Scientist: The target is a bacterial CBS domain-containing protein, with this sequence: MKIREIMTRDVQTVRPDDSIRRAAQLMDQLNVGILPVCEGRDLVGVVTDRDITVRAISAGKLPDRCKVAEVMTANPRYCYEDDPVGSVTELMAGQQIRRVPVVDRNDRLTGIVSLGDLATEAKNDRAVQGALERISSPSQPDRS

The starting nanobody, numbered sequentially along its chain, is: EVQLVESGGGLVQAGGSLRLSCVASGITVATSSLAWYRQPPGNERDWVATIIGRYTYYADSVKGRFTVSRDNAKNTLYLQMNSLEPEDTATYYCWDIGNVIWGQGTLVTVSS

This is the structural model for those sequences.
């Protein structure tokens, strides 16, 4: 099973020149903690609610004046449309991330996949269910 | 090991220009996401500019006056600063976003 079969294609994004207020408003509207940051169709980063809190609010930056480019994560974790669902599940578990941008072979944004998407597929696939149980377990402090 | 070394700071009169350099090792500047920050005396570090791929982004206070660029052959990031004002006085730092590594900084003093 491939990521393109389960991903959300209608992806809401922000631009690096958008304010962090705009990003926070969109996070609230969509009930998410992470947004892809794009210039046109190019994925240039992600911005999280933690990025905004830790990098802007803690530094006294005004929401209307601080840009996404200032606080965003510029080397985001992402996956390809044709990646196997299992490999992306392991990426999400290993990085403790709940949403992953999906790109085509030209590194342009085509979708986003969430733990919710994977959980829905786990009801139909024993291998996916096993991987999701590892993500849902308390994280371990050490890895081999 | 990733290292960033800034240079090119100095004393300049208002209206003048300087070009700062950030020589990198352990990373490839051509493909890295890099930023410039500055710390005015007695104040916190402020974001100046970011370069990601072919895209550049600037703080409003420097837009139109400052330009970030790369020299891939020298593995170096530049900040061209024009029309300098006394409020641009600060220690300027290069920052590798991906590795969260700061350089040691280079002091720019703009006299009126």
């Amino acid at each position: 099973m491939k990521i393109r079969e389960i991903m959300t294609r209608d992806v809401q994004t922000v631009r690096p020149d958008d304010s962090i207020r705009r990003a926070a408003q969109l996070m609230d509207q969509l009930n998410v903690g992470i947004l892809p940051v794009c210039e046109g169709r190019d994925l240039v980063g992600v911005v999280t609610d933690r990025d905004i809190t830790v990098r802007a609010i803690s530094a006294g930056k005004l929401p209307d004046r601080c840009k996404v480019a200032e606080v965003m994560t510029a080397n985001p974790r992402y996956c390809y449309e044709d990646d196997p669902v299992g490999s992306v599940t392991e990426l999400m578990a290993g990085q403790q991330i709940r949403r992953v941008p999906v790109v085509d072979r030209n590194d342009r944004l085509t979708g986003i996949v969430s733990l919710g998407d994977l959980a829905t597929e786990a009801k139909n696939d024993r291998a996916v269910q096993g991987a999701l149980e590892r993500i849902s377990s308390p994280s371990q402090p050490d890895r081999s | 090991e990733v290292q960033l070394v800034e240079s090119g700071g100095g004393l300049v009169q208002a209206g003048g220009s300087l070009r700062l350099s950030c020589v990198a090792s352990g990373i490839t500047v051509a493909t890295s996401s890099l930023a410039w920050y500055r710390q005015p005396p007695g104040n916190e570090r402020d974001w100046v500019a970011t370069i990601i791929g072919r895209y550049t982004y600037y703080a409003d206070s420097v837009k139109g006056r400052f330009t970030v660029s790369r020299d891939n052959a020298k593995n170096t990031l530049y900040l061209q600063m024009n029309s300098l004002e006394p409020e641009d006085t600060a220690t300027y730092y290069c920052w590798d976003i991906g590795n969260v590594i700061w350089g040691q900084g280079t002091l720019v003093t703009v006299s009126s």

The structures and effects discussed here all come from a structural model, so they are plausible predictions that have not been checked by experiment.

What happens with R54->Q in the binder's CDR2?

Colleague: R54 forms a salt bridge with the target's D42. The swap is predicted to weaken binding, and the model cannot place the mutant with any certainty. Glutamine can still make hydrogen bonds, but it is shorter and neutral, so the likely cost is the lost attraction to the aspartate. The starting design remains the current lead.

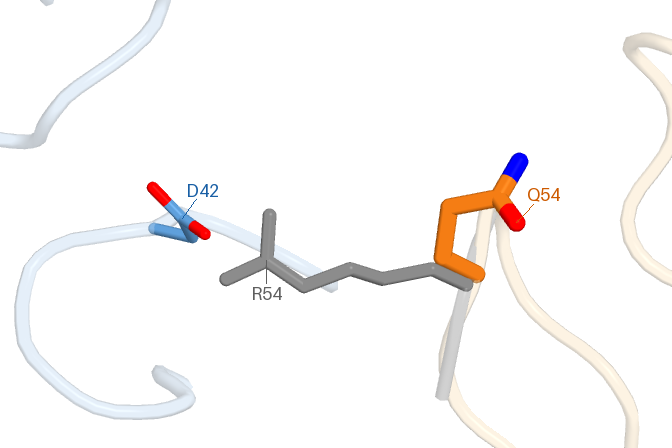
R54->Q is shown beside the target's D42, with the old side chain in gray, the new one in orange and target residues in blue. Throughout, dashed lines are the polar contacts of just the one model drawn; only those that persist from model to model count as bonds in the text.

Scientist: What about Y57->I, also in CDR2?

Colleague: Y57 rests against the target's P16 and A69 and forms a hydrogen bond to its E39. The modelled interaction gets much weaker, and no dependable binding position emerges. Isoleucine keeps the hydrophobic character but has neither a flat ring nor a hydroxyl. Tyrosine probably suits this spot because it covers a nonpolar patch while reaching an acidic group.

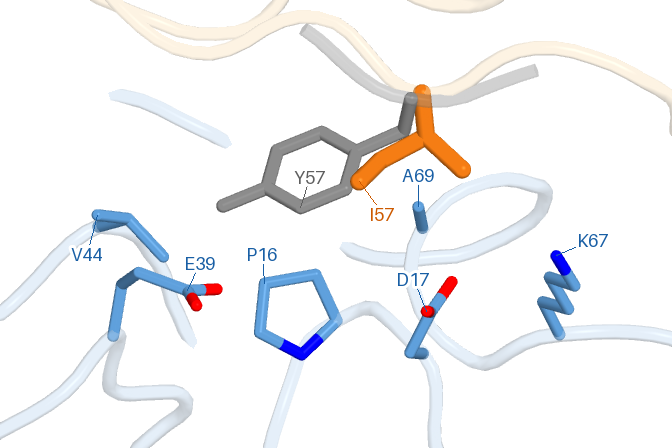
Y57->I is shown with the target's P16, D17, E39, V44, K67 and A69.

Scientist: And G98->N, in CDR3?

Colleague: G98 only grazes the target's N75. This swap is predicted to be harmless, with no real gain either. The asparagine brushes the target's A74 and N75, which suggests there is room for a side chain but little for this one to grip. The current lead keeps its glycine.

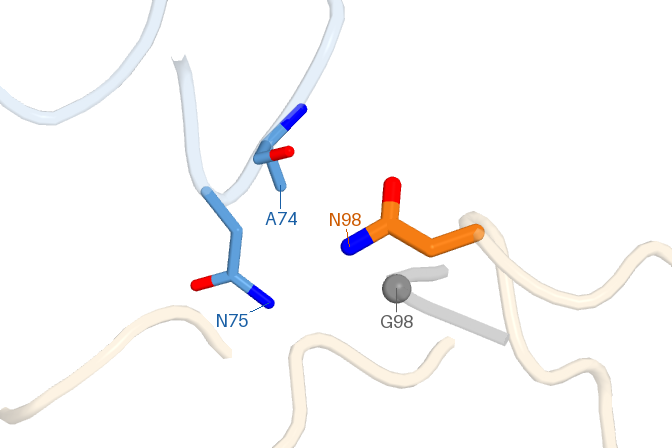
G98->N is shown near the target's A74 and N75.

Scientist: What does I97->Y do, one position earlier?

Colleague: I97 sits against the target's A74. Tyrosine here is predicted to strengthen binding, so this mutant becomes the current lead. The new residue also lies against A74, while the binder's S33 loses its hydrogen bond to the target's N75 and the binder's I52 loses touch with the target's M72. A broad ring may cover this loop better than a branched chain, though the contacts alone do not explain the gain.

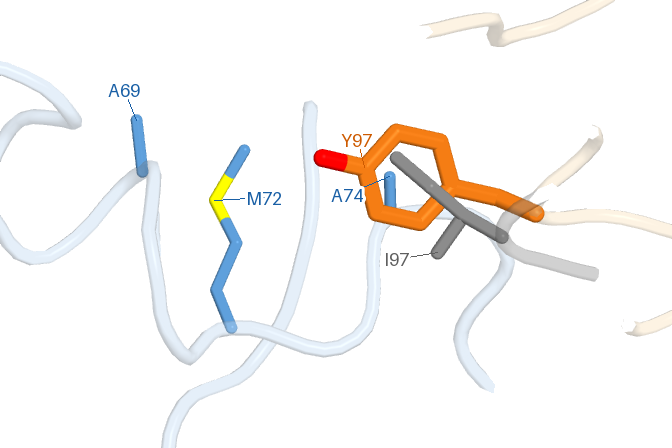
I97->Y is shown with the target's A69, M72 and A74.

Scientist: Suppose we take that design and make I52->G/Y97->I.

Colleague: I52, in CDR2, leans on the target's V44 and A74, and Y97 also meets A74. Together the swaps are predicted to be harmful. The binder shifts, leaving G52 in faint contact with A74 and I97 against the target's R55.

The binder's T50 gains a hydrogen bond to the backbone of the target's A69. The binder's Y57 picks up the target's M72 but loses its bond to E39, and the binder's Y55 no longer lies against the target's D42. The new contacts apparently fail to make up for the old ones, but this mutant cannot apportion the blame between its swaps. Neither is kept.

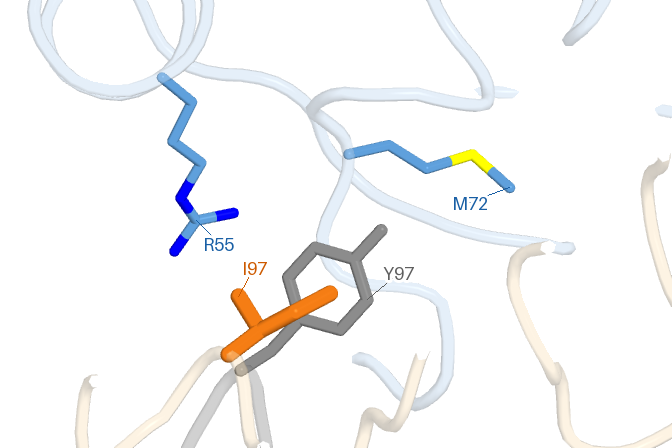
Y97->I is shown with the target's R55 and M72, with the old binder laid onto the new pose.

Scientist: How does T50->V/V100->T fare?

Colleague: T50, in CDR2, just skims the target's A69, and V100, in CDR3, has no lasting contact with the target. The modelled interaction gets stronger, and both swaps join Y97 in the current lead. Neither new residue touches the target consistently, so the contacts offer no explanation. Threonine and valine have much the same shape, with a hydroxyl exchanged for a methyl. The effect may come from how the binder supports its own loops, and neither swap can be credited alone.

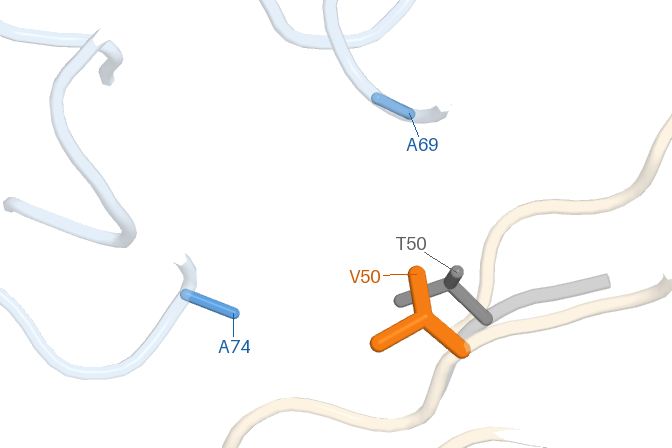
T50->V is shown with the target's A69 and A74.

Scientist: What comes of Y58->N?

Colleague: This CDR2 tyrosine makes only glancing contact with the target's K67. Replacing it is predicted to weaken binding severely. Asparagine makes the same slight contact, so the interface does not account for the loss. Perhaps the ring braces the stretch of binder that carries Y57. A residue can evidently matter even when it hardly meets the target.

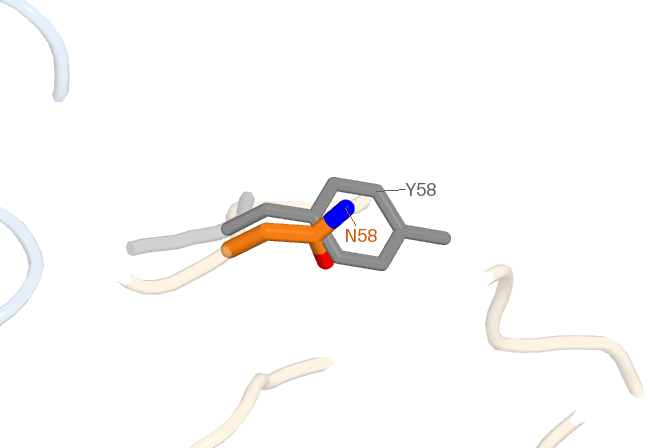
Y58->N is shown alone, with no target residue close enough to be drawn.

Scientist: And Y55->M, in the same loop?

Colleague: Y55 lies across the target's E39, D42 and V44, all in strands, and forms a hydrogen bond to D42. Methionine is predicted to be very harmful, and the model no longer settles on a binding arrangement. It is hydrophobic, but it is also flexible and cannot donate that hydrogen bond. The mixed acidic and nonpolar surface seems to suit a rigid ring with a polar tip.

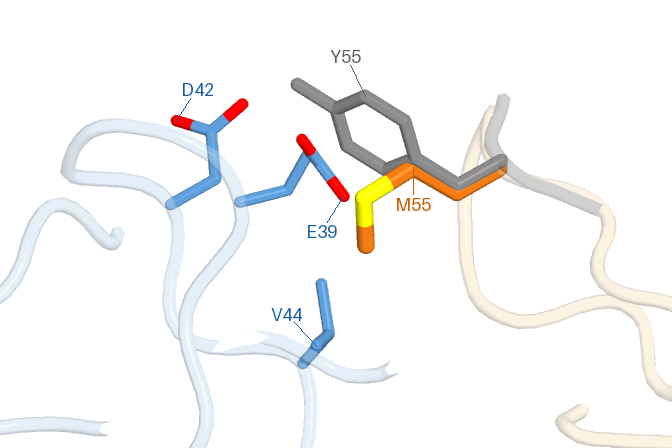
Y55->M is shown with the target's E39, D42 and V44, with the mutant laid onto the earlier design's pose.

Scientist: What if position 57 carries a charge, with Y57->R?

Colleague: In the current lead, Y57 still contacts the target's P16 and A69 and bonds to E39. With arginine, the modelled interaction is far weaker, and the binder's placement becomes uncertain. Arginine could in principle pair with E39, but it is probably a poor cover for proline and alanine, and the target's positively charged K67 is nearby. Taken with the isoleucine result, this suggests that neither hydrophobicity nor hydrogen bonding alone replaces the tyrosine.

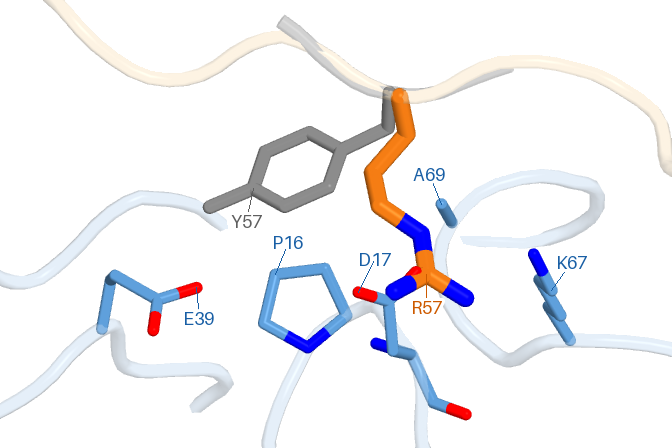
Y57->R is shown with the target's P16, D17, E39, K67 and A69, with the mutant laid onto the earlier design's pose.

Scientist: What does the same substitution do at position 55, as Y55->R?

Colleague: That tyrosine spans the target's E39, D42 and V44, with its hydrogen bond going to D42. The swap is predicted to weaken binding greatly, again without a trustworthy placement. The acidic neighbors might seem to invite a positive charge, but the binder's R54 already pairs with D42. Like methionine, arginine is a flexible chain, so the common loss is probably the aromatic ring and its precisely held hydroxyl.

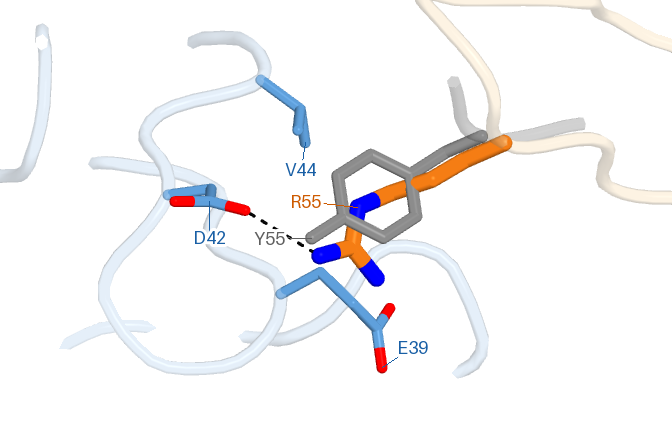
Y55->R is shown with the target's E39, D42 and V44.

Scientist: How about I52->G on its own?

Colleague: I52 is in contact with the target's V44 and A74. The single swap is predicted to be harmful. The binder moves, and G52 only brushes the target's A74 and N75. The binder's S33 and Y97 both lose their contact with A74, and Y97 meets the target's R55 instead. The binder's Y57 gains the target's M72 but gives up its bond to E39.

This resembles the shift in the earlier mutant containing G52, which points to glycine as the cause. Having no side chain may leave CDR2 too flexible or let the binder slide.

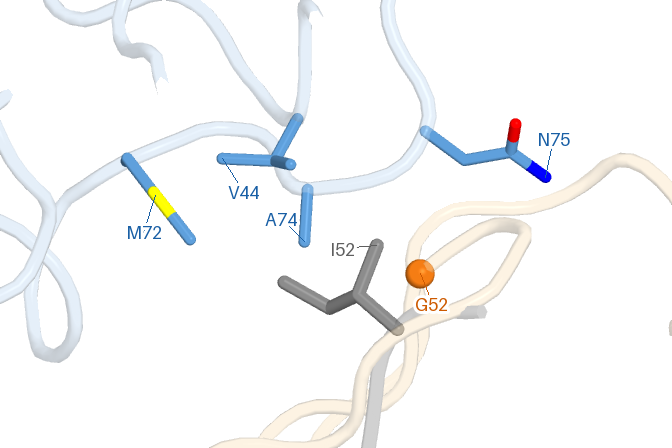
I52->G is shown with the target's V44, M72, A74 and N75.

Scientist: And I52->A?

Colleague: It replaces the same isoleucine, the one against the target's V44 and A74. Alanine is predicted to strengthen binding, and it is carried into the current lead. A52 touches V44 and A74 only lightly, while the binder's Y97 gains contact with the target's T73. Trimming the side chain may let the neighboring residues seat more closely, with the remaining methyl restraining the backbone as glycine cannot. So the glycine result does not mean this position needs bulk.

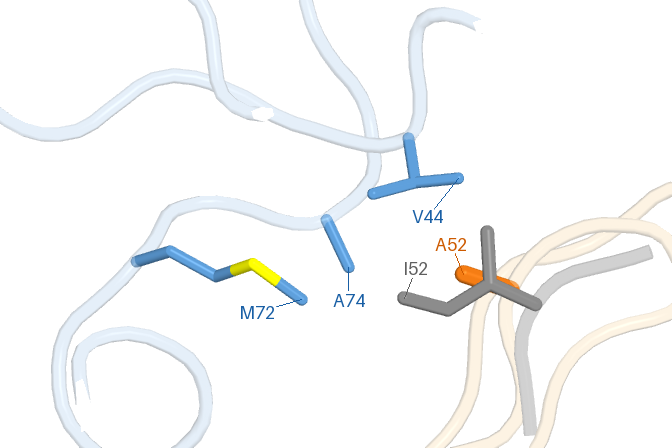
I52->A is shown with the target's V44, M72 and A74.

Scientist: What is the effect of R54->Y/G98->N?

Colleague: R54 holds the salt bridge to the target's D42, and G98 is at the fringe of the target's N75. The modelled interaction weakens sharply, and no reliable arrangement is found. G98->N made little difference alone, although in an earlier design, so R54->Y is the likelier cause. Tyrosine, like glutamine, lacks the positive charge that complements D42.

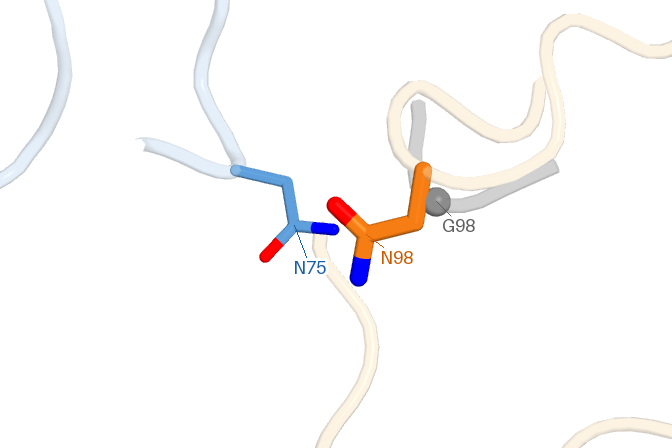
G98->N is shown near the target's N75, with the mutant laid onto the earlier design's pose.

Scientist: What about S33->Y, in CDR1?

Colleague: In the current lead, S33 nestles against the target's A74 and forms a hydrogen bond to its backbone. This swap is predicted to be strongly harmful. Tyrosine touches the target's A74, N75 and P76, but the backbone bond is gone. Serine's short reach probably lets the binder approach this loop closely, whereas a large ring may hold it away. Touching more of the target does not guarantee a better fit.

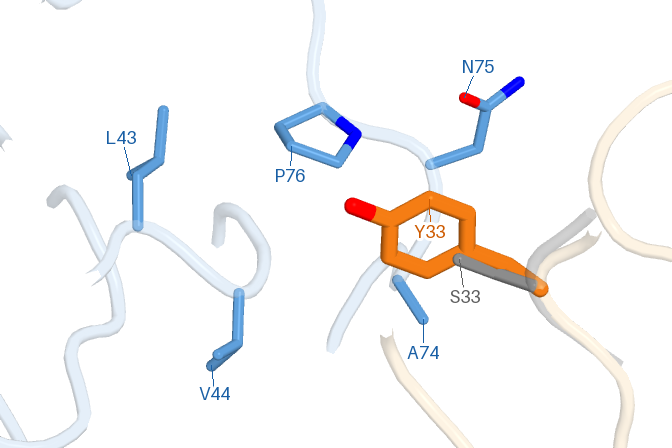
S33->Y is shown with the target's L43, V44, A74, N75 and P76.

Scientist: And S33->L/Y97->E?

Colleague: S33 contacts the target's A74 and bonds to its backbone, while Y97 lies against the target's T73 and A74. The pair is predicted to weaken binding drastically, leaving the model unsure where the binder sits. Leucine cannot make serine's hydrogen bond, and glutamate brings a charge to an uncharged stretch of loop. Either could be responsible, and their effects cannot be separated here.

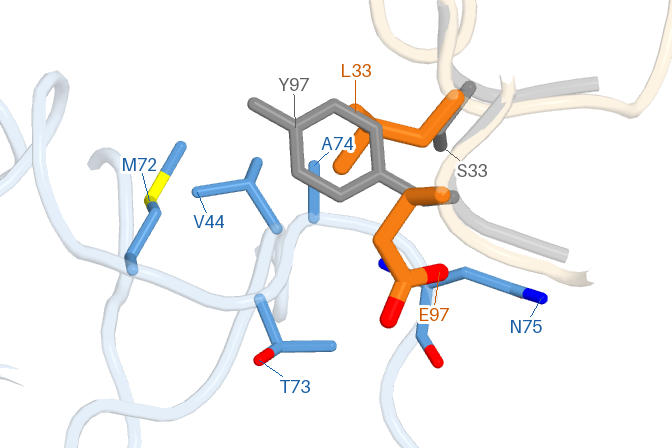
S33->L/Y97->E is shown with the target's V44, M72, T73, A74 and N75, with the mutant laid onto the earlier design's pose.

Scientist: Which design comes out best overall?

Colleague: The one carrying T50->V/I52->A/I97->Y/V100->T. It is predicted to bind far more strongly than the starting design, and the model is confident about its interface. Its sequence is: EVQLVESGGGLVQAGGSLRLSCVASGITVATSSLAWYRQPPGNERDWVAVIAGRYTYYADSVKGRFTVSRDNAKNTLYLQMNSLEPEDTATYYCWDYGNTIWGQGTLVTVSS

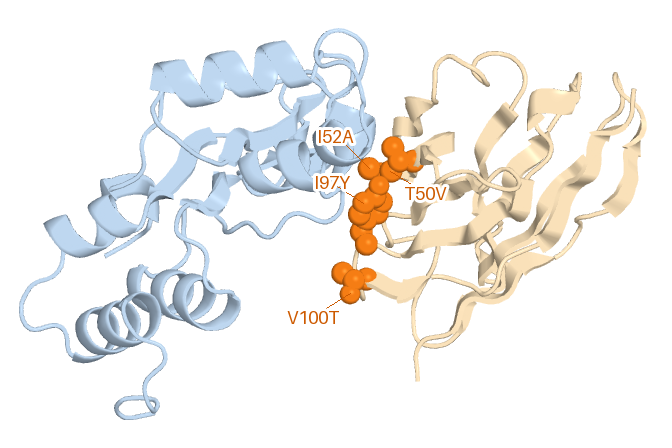
The whole final complex is shown with the target in pale blue, the binder in pale orange and the side chains that differ from the start as orange spheres.

Scientist: So what does this target want from a binder?

Colleague: The predictions favor a CDR2 with a positive charge at 54 for the target's D42, and tyrosines at 55 and 57. Their rings cover the target's V44, P16 and A69, and their hydroxyls reach D42 and E39. Against the target's T73 and A74, they favor tyrosine at binder position 97 and a small hydrogen-bonding serine at 33. They also favor alanine at 52, tyrosine at 58, and V50 with T100 as a pair.

In the framework, the binder's W47 lies against the target's A69 and E70, while the binder's D46 and D60 form salt bridges to the target's K61 and K67, respectively. Like charges remain close between the binder's D46 and the target's E70, and between the binder's K63 and the target's K67. None of these framework positions is varied, so their importance is untested.

The predictions argue against neutralizing position 54, putting bulk at 33, reducing 52 to glycine, or trading the CDR2 tyrosines for nonaromatic side chains, even where a nearby acid makes arginine look attractive.